The target was a macro domain-containing protein from the fungus Postia placenta. Its binding site combined a short helix, a patch of β-strands and the loops around them, and the binder was a nanobody (VHH).

Target sequence: MYIFLSQYTIAKDANAGVQLAAMERNPSVASLLQGATQPAVAGIRASRPSVRVHIVGYRAWSYLMYTHPERGGLTVEEAAIALTSVIRRAHVDLVGMICMPGGLQLGPMGITFEQLFLVEVHQVSRASIRLTLAYETST

Starting nanobody sequence: QLQLVESGGGLVQAGGSMRLSCAASGSIANDQMGWHRQAPGKQRELVAAILNGNTAYDDSVKGRFTISRDNTKNTVYLQMNSLKVEDTAVYYCARLVPENYRLRRYWGQGTQVTVSS

Predicted starting complex, target first:
């Protein structure tokens, strides 16, 4: 699966999602996600679906996330909590990479992990998850 | 600039109740609204948030605090029950507004809540 930020953040709708750093400090924050208690994509066969992160200006990044099939997979809120550490890892790795001109610069002088919001979790294929991310601007 | 005005704070004894209000200068129907607090010497932290009827709470207030909103009055409430001395803080209303791929957070000026033992 690929996390497509299709060169544009998808958060132009009214739904702002949930701050990843807030979920990291307090997993109960994931309750803000629509359908939080419903089965996520993880009710499907793959125990380690690919999570792909593609931030505008950076090369594609991916990770195999464990979905705990022994417990019937993850709900939306459980997946969001697990994805918090996956996305933190993506942010750390991508900060060290070249951001092409016109891209969304990550890092201490750009978009920090604390600014990132998880808006939506979407299954793309039998073994792939797409995330919709947004970021909070500086005041 | 959107305006958020908090009210309802003050002094209350431990075990007591208090309701905070946050009036917005425009429609909040589609925005994520929340309450944060900042205790002396601590960073501002999320207390409760509401988005499209879904709510979330910090573990320290779950079961004691309730966030709600009235979209016809553009007002968000925080009902605080079973207050503890540890709840003493300045409470801030926050509004998170989407702008394309960016989110902007607006803050109120804050209202002091002091819980005495």
């Amino acid at each position: 699966m690929y996390i497509f930020l299709s060169q544009y953040t998808i958060a132009k709708d009214a739904n702002a999602g949930v701050q990843l750093a807030a979920m990291e400090r307090n997993p109960s924050v994931a309750s803000l996600l629509q359908g939080a208690t419903q089965p996520a994509v993880a009710g499907i066969r793959a125990s380690r679906p690919s999570v792909r992160v593609h931030i505008v200006g950076y090369r594609a990044w991916s990770y195999l996330m464990y979905t705990h099939p022994e417990r019937g997979g993850l709900t939306v809120e459980e997946a969001a909590i697990a994805l918090t550490s996956v996305i933190r890892r993506a942010h750390v790795d991508l900060v060290g990479m070249i951001c092409m001109p016109g891209g969304l610069q990550l890092g201490p002088m750009g978009i920090t992990f604390e600014q990132l919001f998880l808006v939506e979790v979407h299954q793309v294929s039998r073994a792939s998850i797409r995330l919709t991310l947004a970021y909070e601007t500086s005041t | 600039q959107l305006q958020l005005v908090e009210s309802g704070g003050g002094l209350v004894q431990a075990g007591g109740s208090m309701r905070l209000s946050c009036a917005a200068s425009g429609s909040i129907a589609n925005d994520q609204m929340g309450w944060h607090r900042q205790a002396p010497g601590k960073q501002r932290e999320l207390v409760a948030a509401i988005l499209n009827g879904n709510t979330a709470y910090d573990d320290s207030v779950k079961g004691r605090f309730t966030i709600s909103r009235d979209n016809t009055k553009n007002t968000v409430y925080l009902q605080m029950n079973s207050l503890k001395v540890e709840d003493t803080a300045v409470y801030y209303c926050a509004r998170l507004v989407p702008e394309n791929y960016r989110l902007r957070r607006y803050w109120g000026q804050g209202t002091q809540v002091t819980v005495s033992s």

Residues are numbered sequentially along each chain, not by an antibody scheme. In the starting complex, the nanobody's CDR2 loop covered target helix residues V29 and L32. CDR3 ran alongside target residues A134 to T137, with binder L96 and L103 resting on target A16 and F117 and binder R105 forming a salt bridge to target E136. All structures and binding effects described here came from computation, and none was measured.

## Mutant 1: T55H

Bearing the T55H mutation, the nanobody was predicted to bind with essentially unchanged strength. Threonine at this CDR2 position only grazed target S31 and L32, and histidine did the same. The position appeared too peripheral for the larger ring to add anything, and the starting sequence remained the working design.

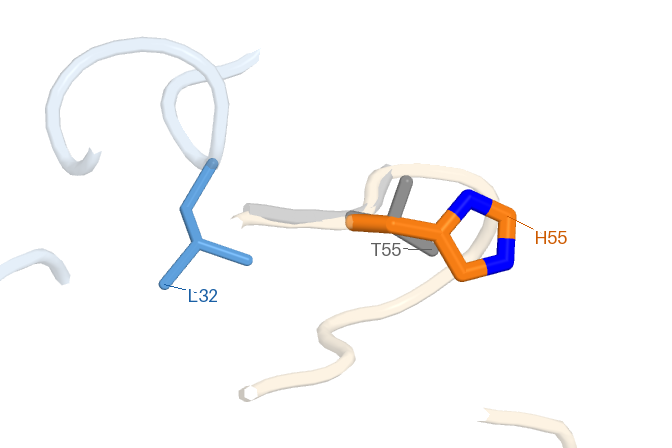
T55H beside target L32, with the old side chain in gray, the new one in orange and the target in blue. These views use one predicted model apiece and draw its polar contacts as dashes; only those that persist from model to model count as bonds in the text.

## Mutant 2: R102W

For R102W, the prediction was much looser binding than that of the working design. In CDR3, arginine had lain against target Y135 and T137, whereas the tryptophan mutant could not be placed reliably on the target. A bulky, rigid indole may have fitted poorly beside this stretch of the target, although there were no new contacts to confirm this. The mutation was dropped.

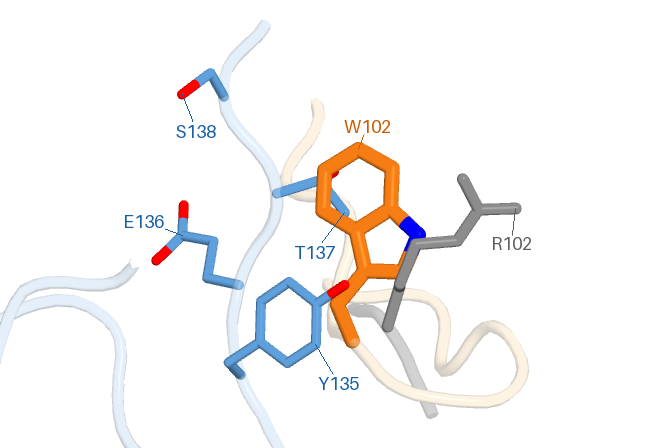
R102W superimposed on the earlier design's pose, with target Y135, E136, T137 and S138.

## Mutant 3: R102I and L103I

Together, R102I and L103I seemed to enhance predicted affinity greatly. Binder I102 kept the arginine's contacts with target Y135 and T137. Binder I103, like the leucine, sat against target A16, F117 and A134 to E136 and made main-chain hydrogen bonds to Y135 and T137, although a further bond to T137 was lost. Elsewhere, binder L51 and P98 gained contact with target N15, and binder Y101 with target A134.

Isoleucine branches at its β-carbon and favors an extended backbone, so it may have steadied the strand-like pairing of CDR3 with the target. Neither mutation could be credited alone, and both entered the working design.

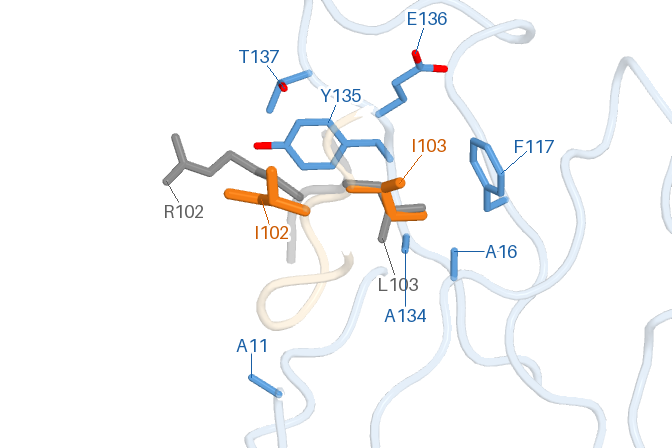
R102I and L103I with target A16, F117 and A134 to T137.

## Mutant 4: N54L and I103L

The calculation placed N54L with I103L far below the working design. In CDR2, N54 had touched target L32 and hydrogen-bonded to its backbone, while binder I103 had occupied the patch around target A16 and F117. No dependable bound arrangement emerged for the mutant. A leucine side chain cannot form hydrogen bonds, which may have mattered at position 54, but that effect could not be separated from the reversion at 103. Neither mutation was kept.

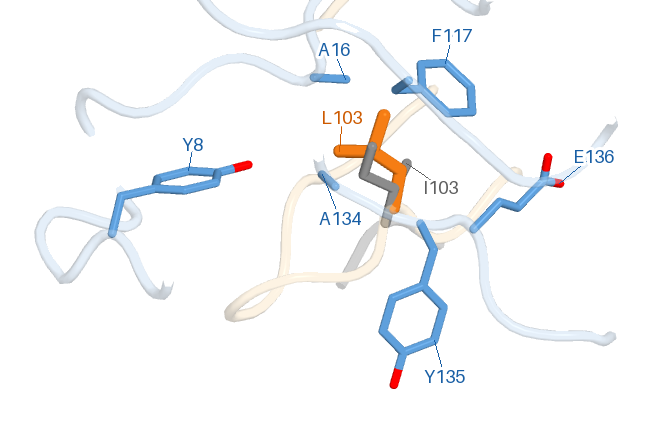
I103L overlaid on the earlier design's pose, near target A16, F117 and A134 to E136.

## Mutant 5: I102K and I103L

With I102K and I103L, the modelled complex seemed more loosely bound. Lysine still lay against target Y135 and T137, and leucine kept the isoleucine's contacts while restoring a backbone hydrogen bond to target T137. Binder Y101, however, lost contact with target A134. The regained bond evidently did not compensate, perhaps because both positions had lost their β-branching. The working design retained both isoleucines.

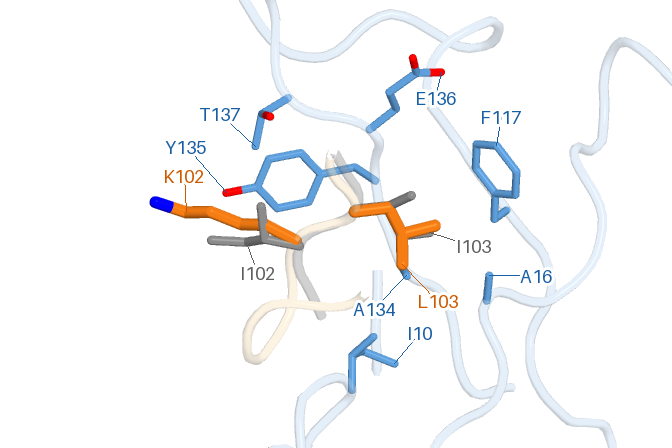
I102K and I103L with target A16, F117 and A134 to T137.

## Mutant 6: D58N and N100F

Carrying D58N and N100F, the nanobody was predicted to bind much less strongly. In the working design, D58 of CDR2 only brushed target N26, and N100 of CDR3 made marginal contact with target Y8 and T9. The mutant had no well-defined position on the target, and such light contacts did not explain so large a loss. Removal of the charge, addition of an aromatic ring or both could have been responsible, and the pair was discarded.

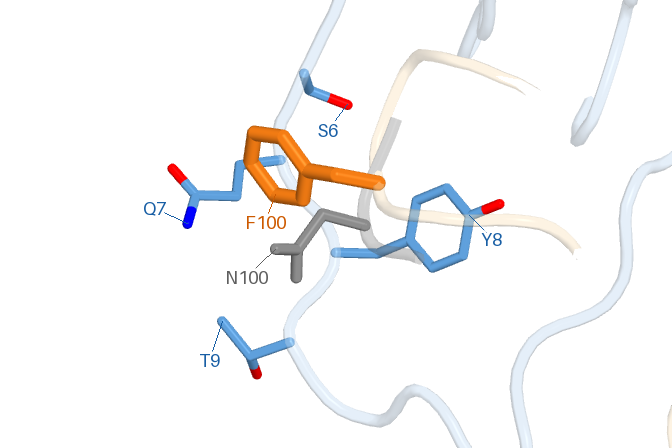
N100F placed on the earlier design's pose, beside target S6, Q7, Y8 and T9.

## Mutant 7: N54R

In the case of N54R, predicted binding was about as tight as that of the working design. Arginine preserved the asparagine's contact with target L32 and the hydrogen bond to its backbone, and it also reached target L33 and Q34. A long polar side chain was therefore tolerated, although the cost of ordering it may have offset the added contact. The working design kept N54.

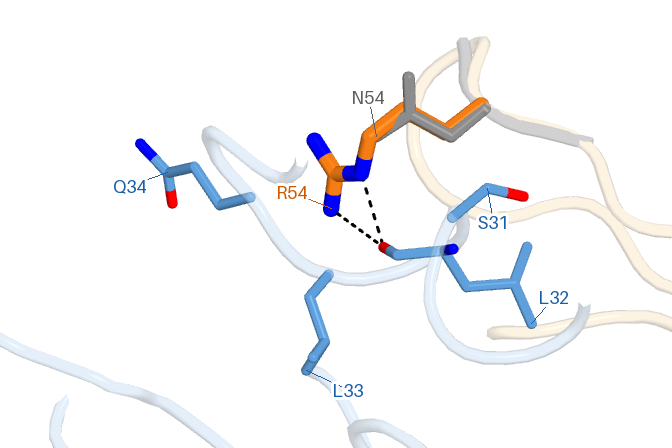
N54R with target S31, L32, L33 and Q34.

## Mutant 8: A56K

A56K appeared to diminish computed affinity sharply. The alanine's methyl group in CDR2 had nestled against V29 and L32 of the target helix, and no reliable complex was obtained with lysine. This close, nonpolar contact probably had neither room for a long side chain nor a partner for its charge. Alanine was retained.

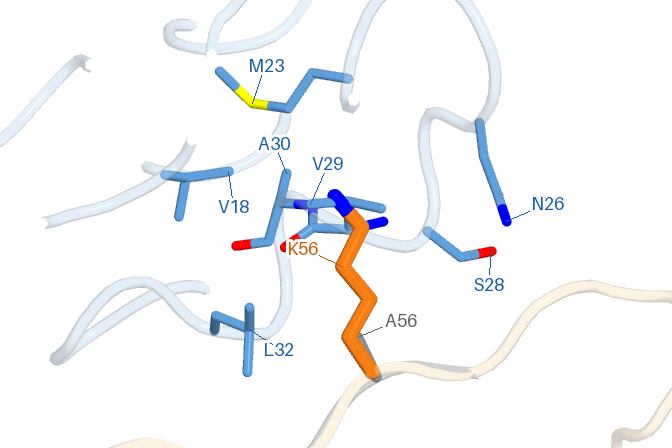
A56K superimposed on the earlier design's pose, among target residues including N26, S28, V29 and L32.

## Mutant 9: Y57T

The prediction put Y57T far below the working design. The tyrosine, in CDR2, had only skimmed target N26 and S28, yet the threonine mutant could not be positioned with confidence. Direct contacts did not account for the result. The aromatic ring may instead have supported the nanobody's own structure around CDR2, and it stayed in the working design.

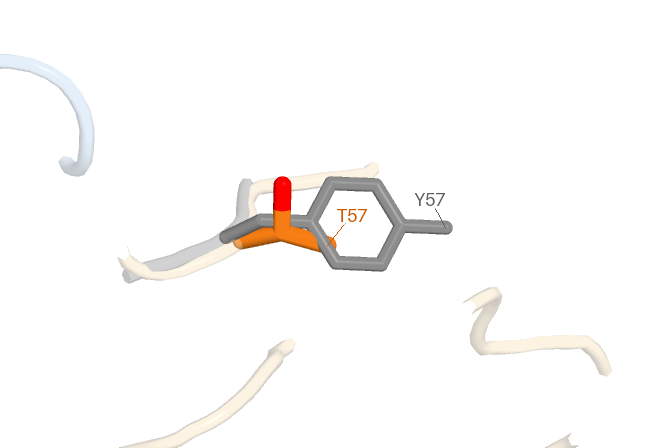
Y57T overlaid on the earlier design's pose, with no target residue near enough to be drawn.

## Mutant 10: L96T

With L96T, the complex was predicted to be more loosely bound. Both leucine and threonine at this CDR3 position touched target A16 and F117, so the partners did not change. The smaller threonine probably covered them less fully and brought a hydroxyl group to a nonpolar surface. The mutation was not adopted.

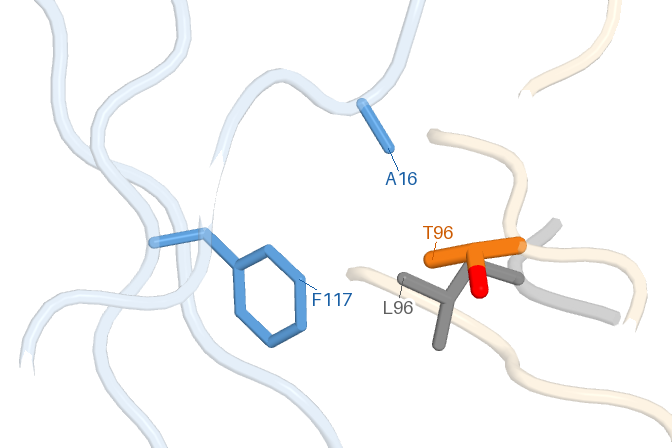
L96T with target A16 and F117.

## Mutant 11: Y101P and I103V

Bearing Y101P and I103V, the nanobody was expected to bind with about the same strength. Binder Y101 had contacted target L104, A134 and Y135, whereas proline touched only Y135 and kept the main-chain hydrogen bond to it. Valine gave up the packing against target A134 to E136 but retained A16, F117 and the main-chain bonds to Y135 and T137.

That so much contact could be shed suggested that backbone pairing and coverage of target A16 and F117 mattered most, although the mutations might also have offset each other. The working design was unchanged.

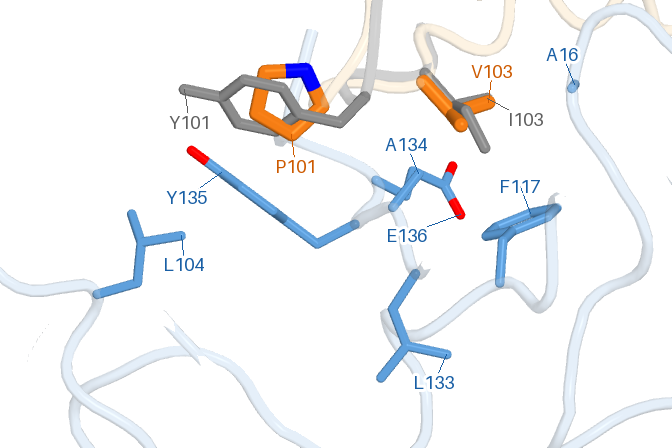
Y101P and I103V with target A16, L104, F117 and L133 to E136.

## Mutant 12: N54M

For N54M, modelled binding was far looser than that of the working design. Asparagine had hydrogen-bonded to the backbone of target L32, and the methionine mutant yielded no trustworthy bound structure. Length alone was an unlikely cause, since arginine had been tolerated. Together with the mutant containing N54L, this pointed to a need for a hydrogen-bond donor at the position. Asparagine was kept.

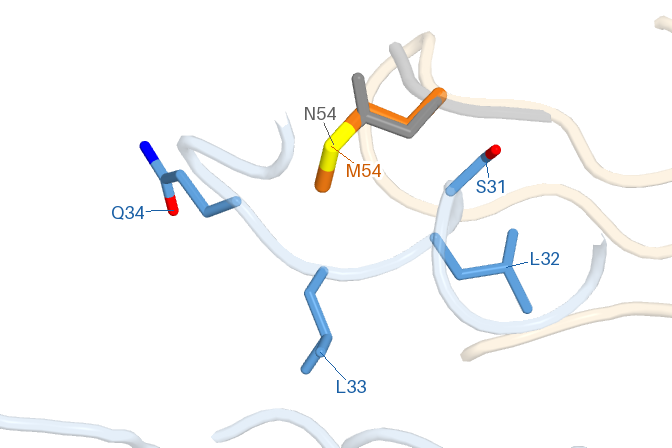
N54M placed on the earlier design's pose, beside target S31 to Q34.

## Mutant 13: I102M

I102M seemed to reduce predicted affinity severely. Isoleucine had rested on target Y135 and T137, but with methionine the nanobody's placement became uncertain. Because both residues are nonpolar and similar in size, this single mutation suggested that hydrophobicity was insufficient and that the β-branched shape mattered. Isoleucine remained in the working design.

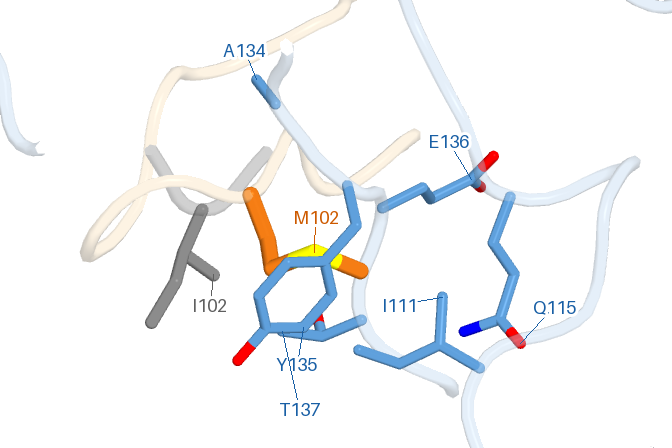
I102M superimposed on the earlier design's pose, with target I111, Q115 and A134 to T137.

## Mutant 14: P98A

The calculation ranked P98A above the working design. Proline in CDR3 had contacted target N15, and alanine reached both N15 and A16. Binder L51 also gained contact with target G17 and L32, and binder R104 with target T137. Removing the proline ring may have let the loop relax and the nanobody settle closer to the target. P98A joined the two isoleucines in the working design.

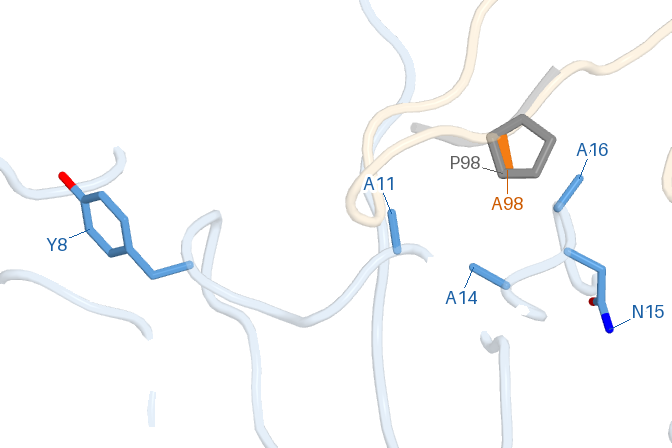
P98A with target Y8, A11, A14, N15 and A16.

## Mutant 15: I103W

With I103W, the computed complex seemed much more loosely bound. Tryptophan kept the main-chain bonds to target Y135 and T137, lost contact with E136 and newly reached N15, G17 and V119. Around it, binder A98 lost target A16, binder L51 exchanged target G17 for A16, and binder N54 lost a hydrogen bond to the backbone of target L33. The indole was probably too large for the patch and displaced its neighbors. The mutation was rejected.

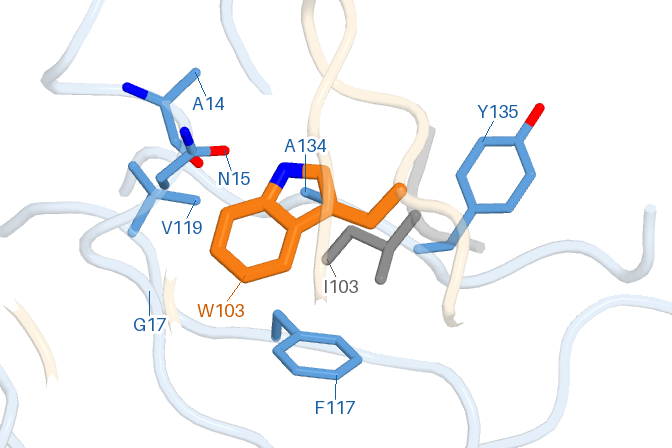
I103W among target residues including N15, G17, F117, V119 and A134.

## Mutant 16: I102Q and I103L

Carrying I102Q and I103L, the nanobody was predicted to bind far less strongly. Glutamine kept contact with target Y135 and T137, and leucine added packing against Y135 and a backbone hydrogen bond to T137. The losses lay further along CDR3, where binder R104 left target T137, binder Y106 left target T139, and binder R105 lost its hydrogen bond to target Q19. Replacing both β-branched residues may have shifted the rest of the loop, although their separate effects were unresolved. Neither mutation was carried forward.

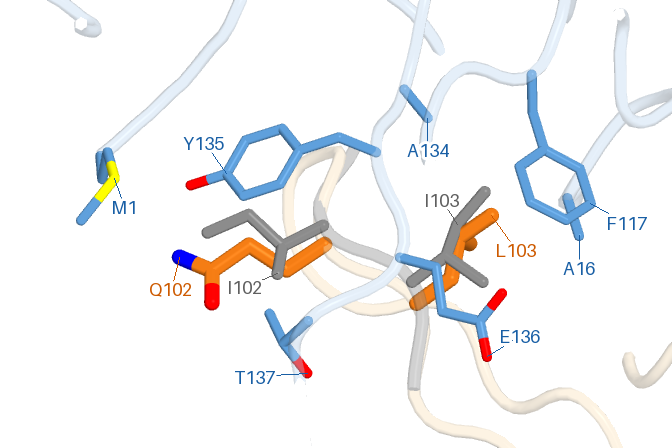
I102Q and I103L with target A16, F117 and A134 to T137.

## The final design

The best design overall carried P98A, R102I and L103I. It was predicted to bind far better than the starting nanobody, and its interface was modelled with moderate confidence.

Final nanobody sequence: QLQLVESGGGLVQAGGSMRLSCAASGSIANDQMGWHRQAPGKQRELVAAILNGNTAYDDSVKGRFTISRDNTKNTVYLQMNSLKVEDTAVYYCARLVAENYIIRRYWGQGTQVTVSS

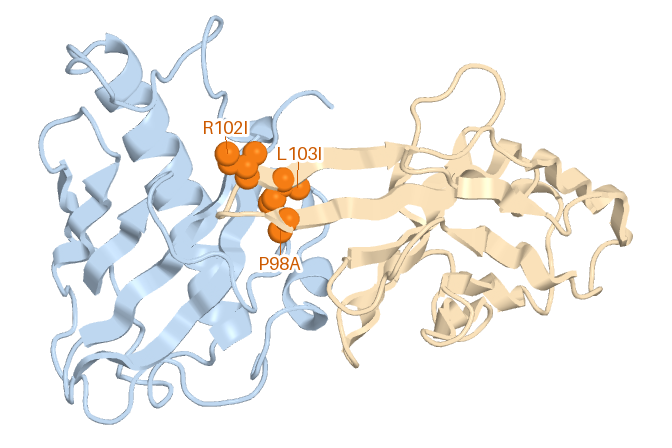
The whole final complex, with the target in pale blue, the nanobody in pale orange and the side chains that differ from the start as orange spheres.

## What the target favored in a binder

The predictions favored a CDR3 that paired its backbone with target Y135 and T137 while covering target A16 and F117 with aliphatic side chains. Isoleucine was the best residue tried at binder position 102. Position 103 suited isoleucine, or valine when accompanied by Y101P, consistent with a preference for β-branching. Leucine was preferred to threonine at 96, and alanine to proline at 98. Binder R105 added polar contacts with target Q19 and E136, although it was never varied.

At the target helix, the predictions favored a small nonpolar residue at binder position 56, against target V29 and L32. They also favored a hydrogen-bond donor such as asparagine or arginine at binder position 54, and retention of tyrosine at 57.

The predictions argued against tryptophan at binder position 102 or 103, methionine at 54 or 102, lysine at 56, and threonine at 57 or 96. They also disfavored D58N combined with N100F, and every pair that restored leucine at 103, although those mutations were not tested singly. Additional contacts alone did not ensure better predicted binding, which appeared to depend more on side chains that fitted the available space and preserved the backbone pairing.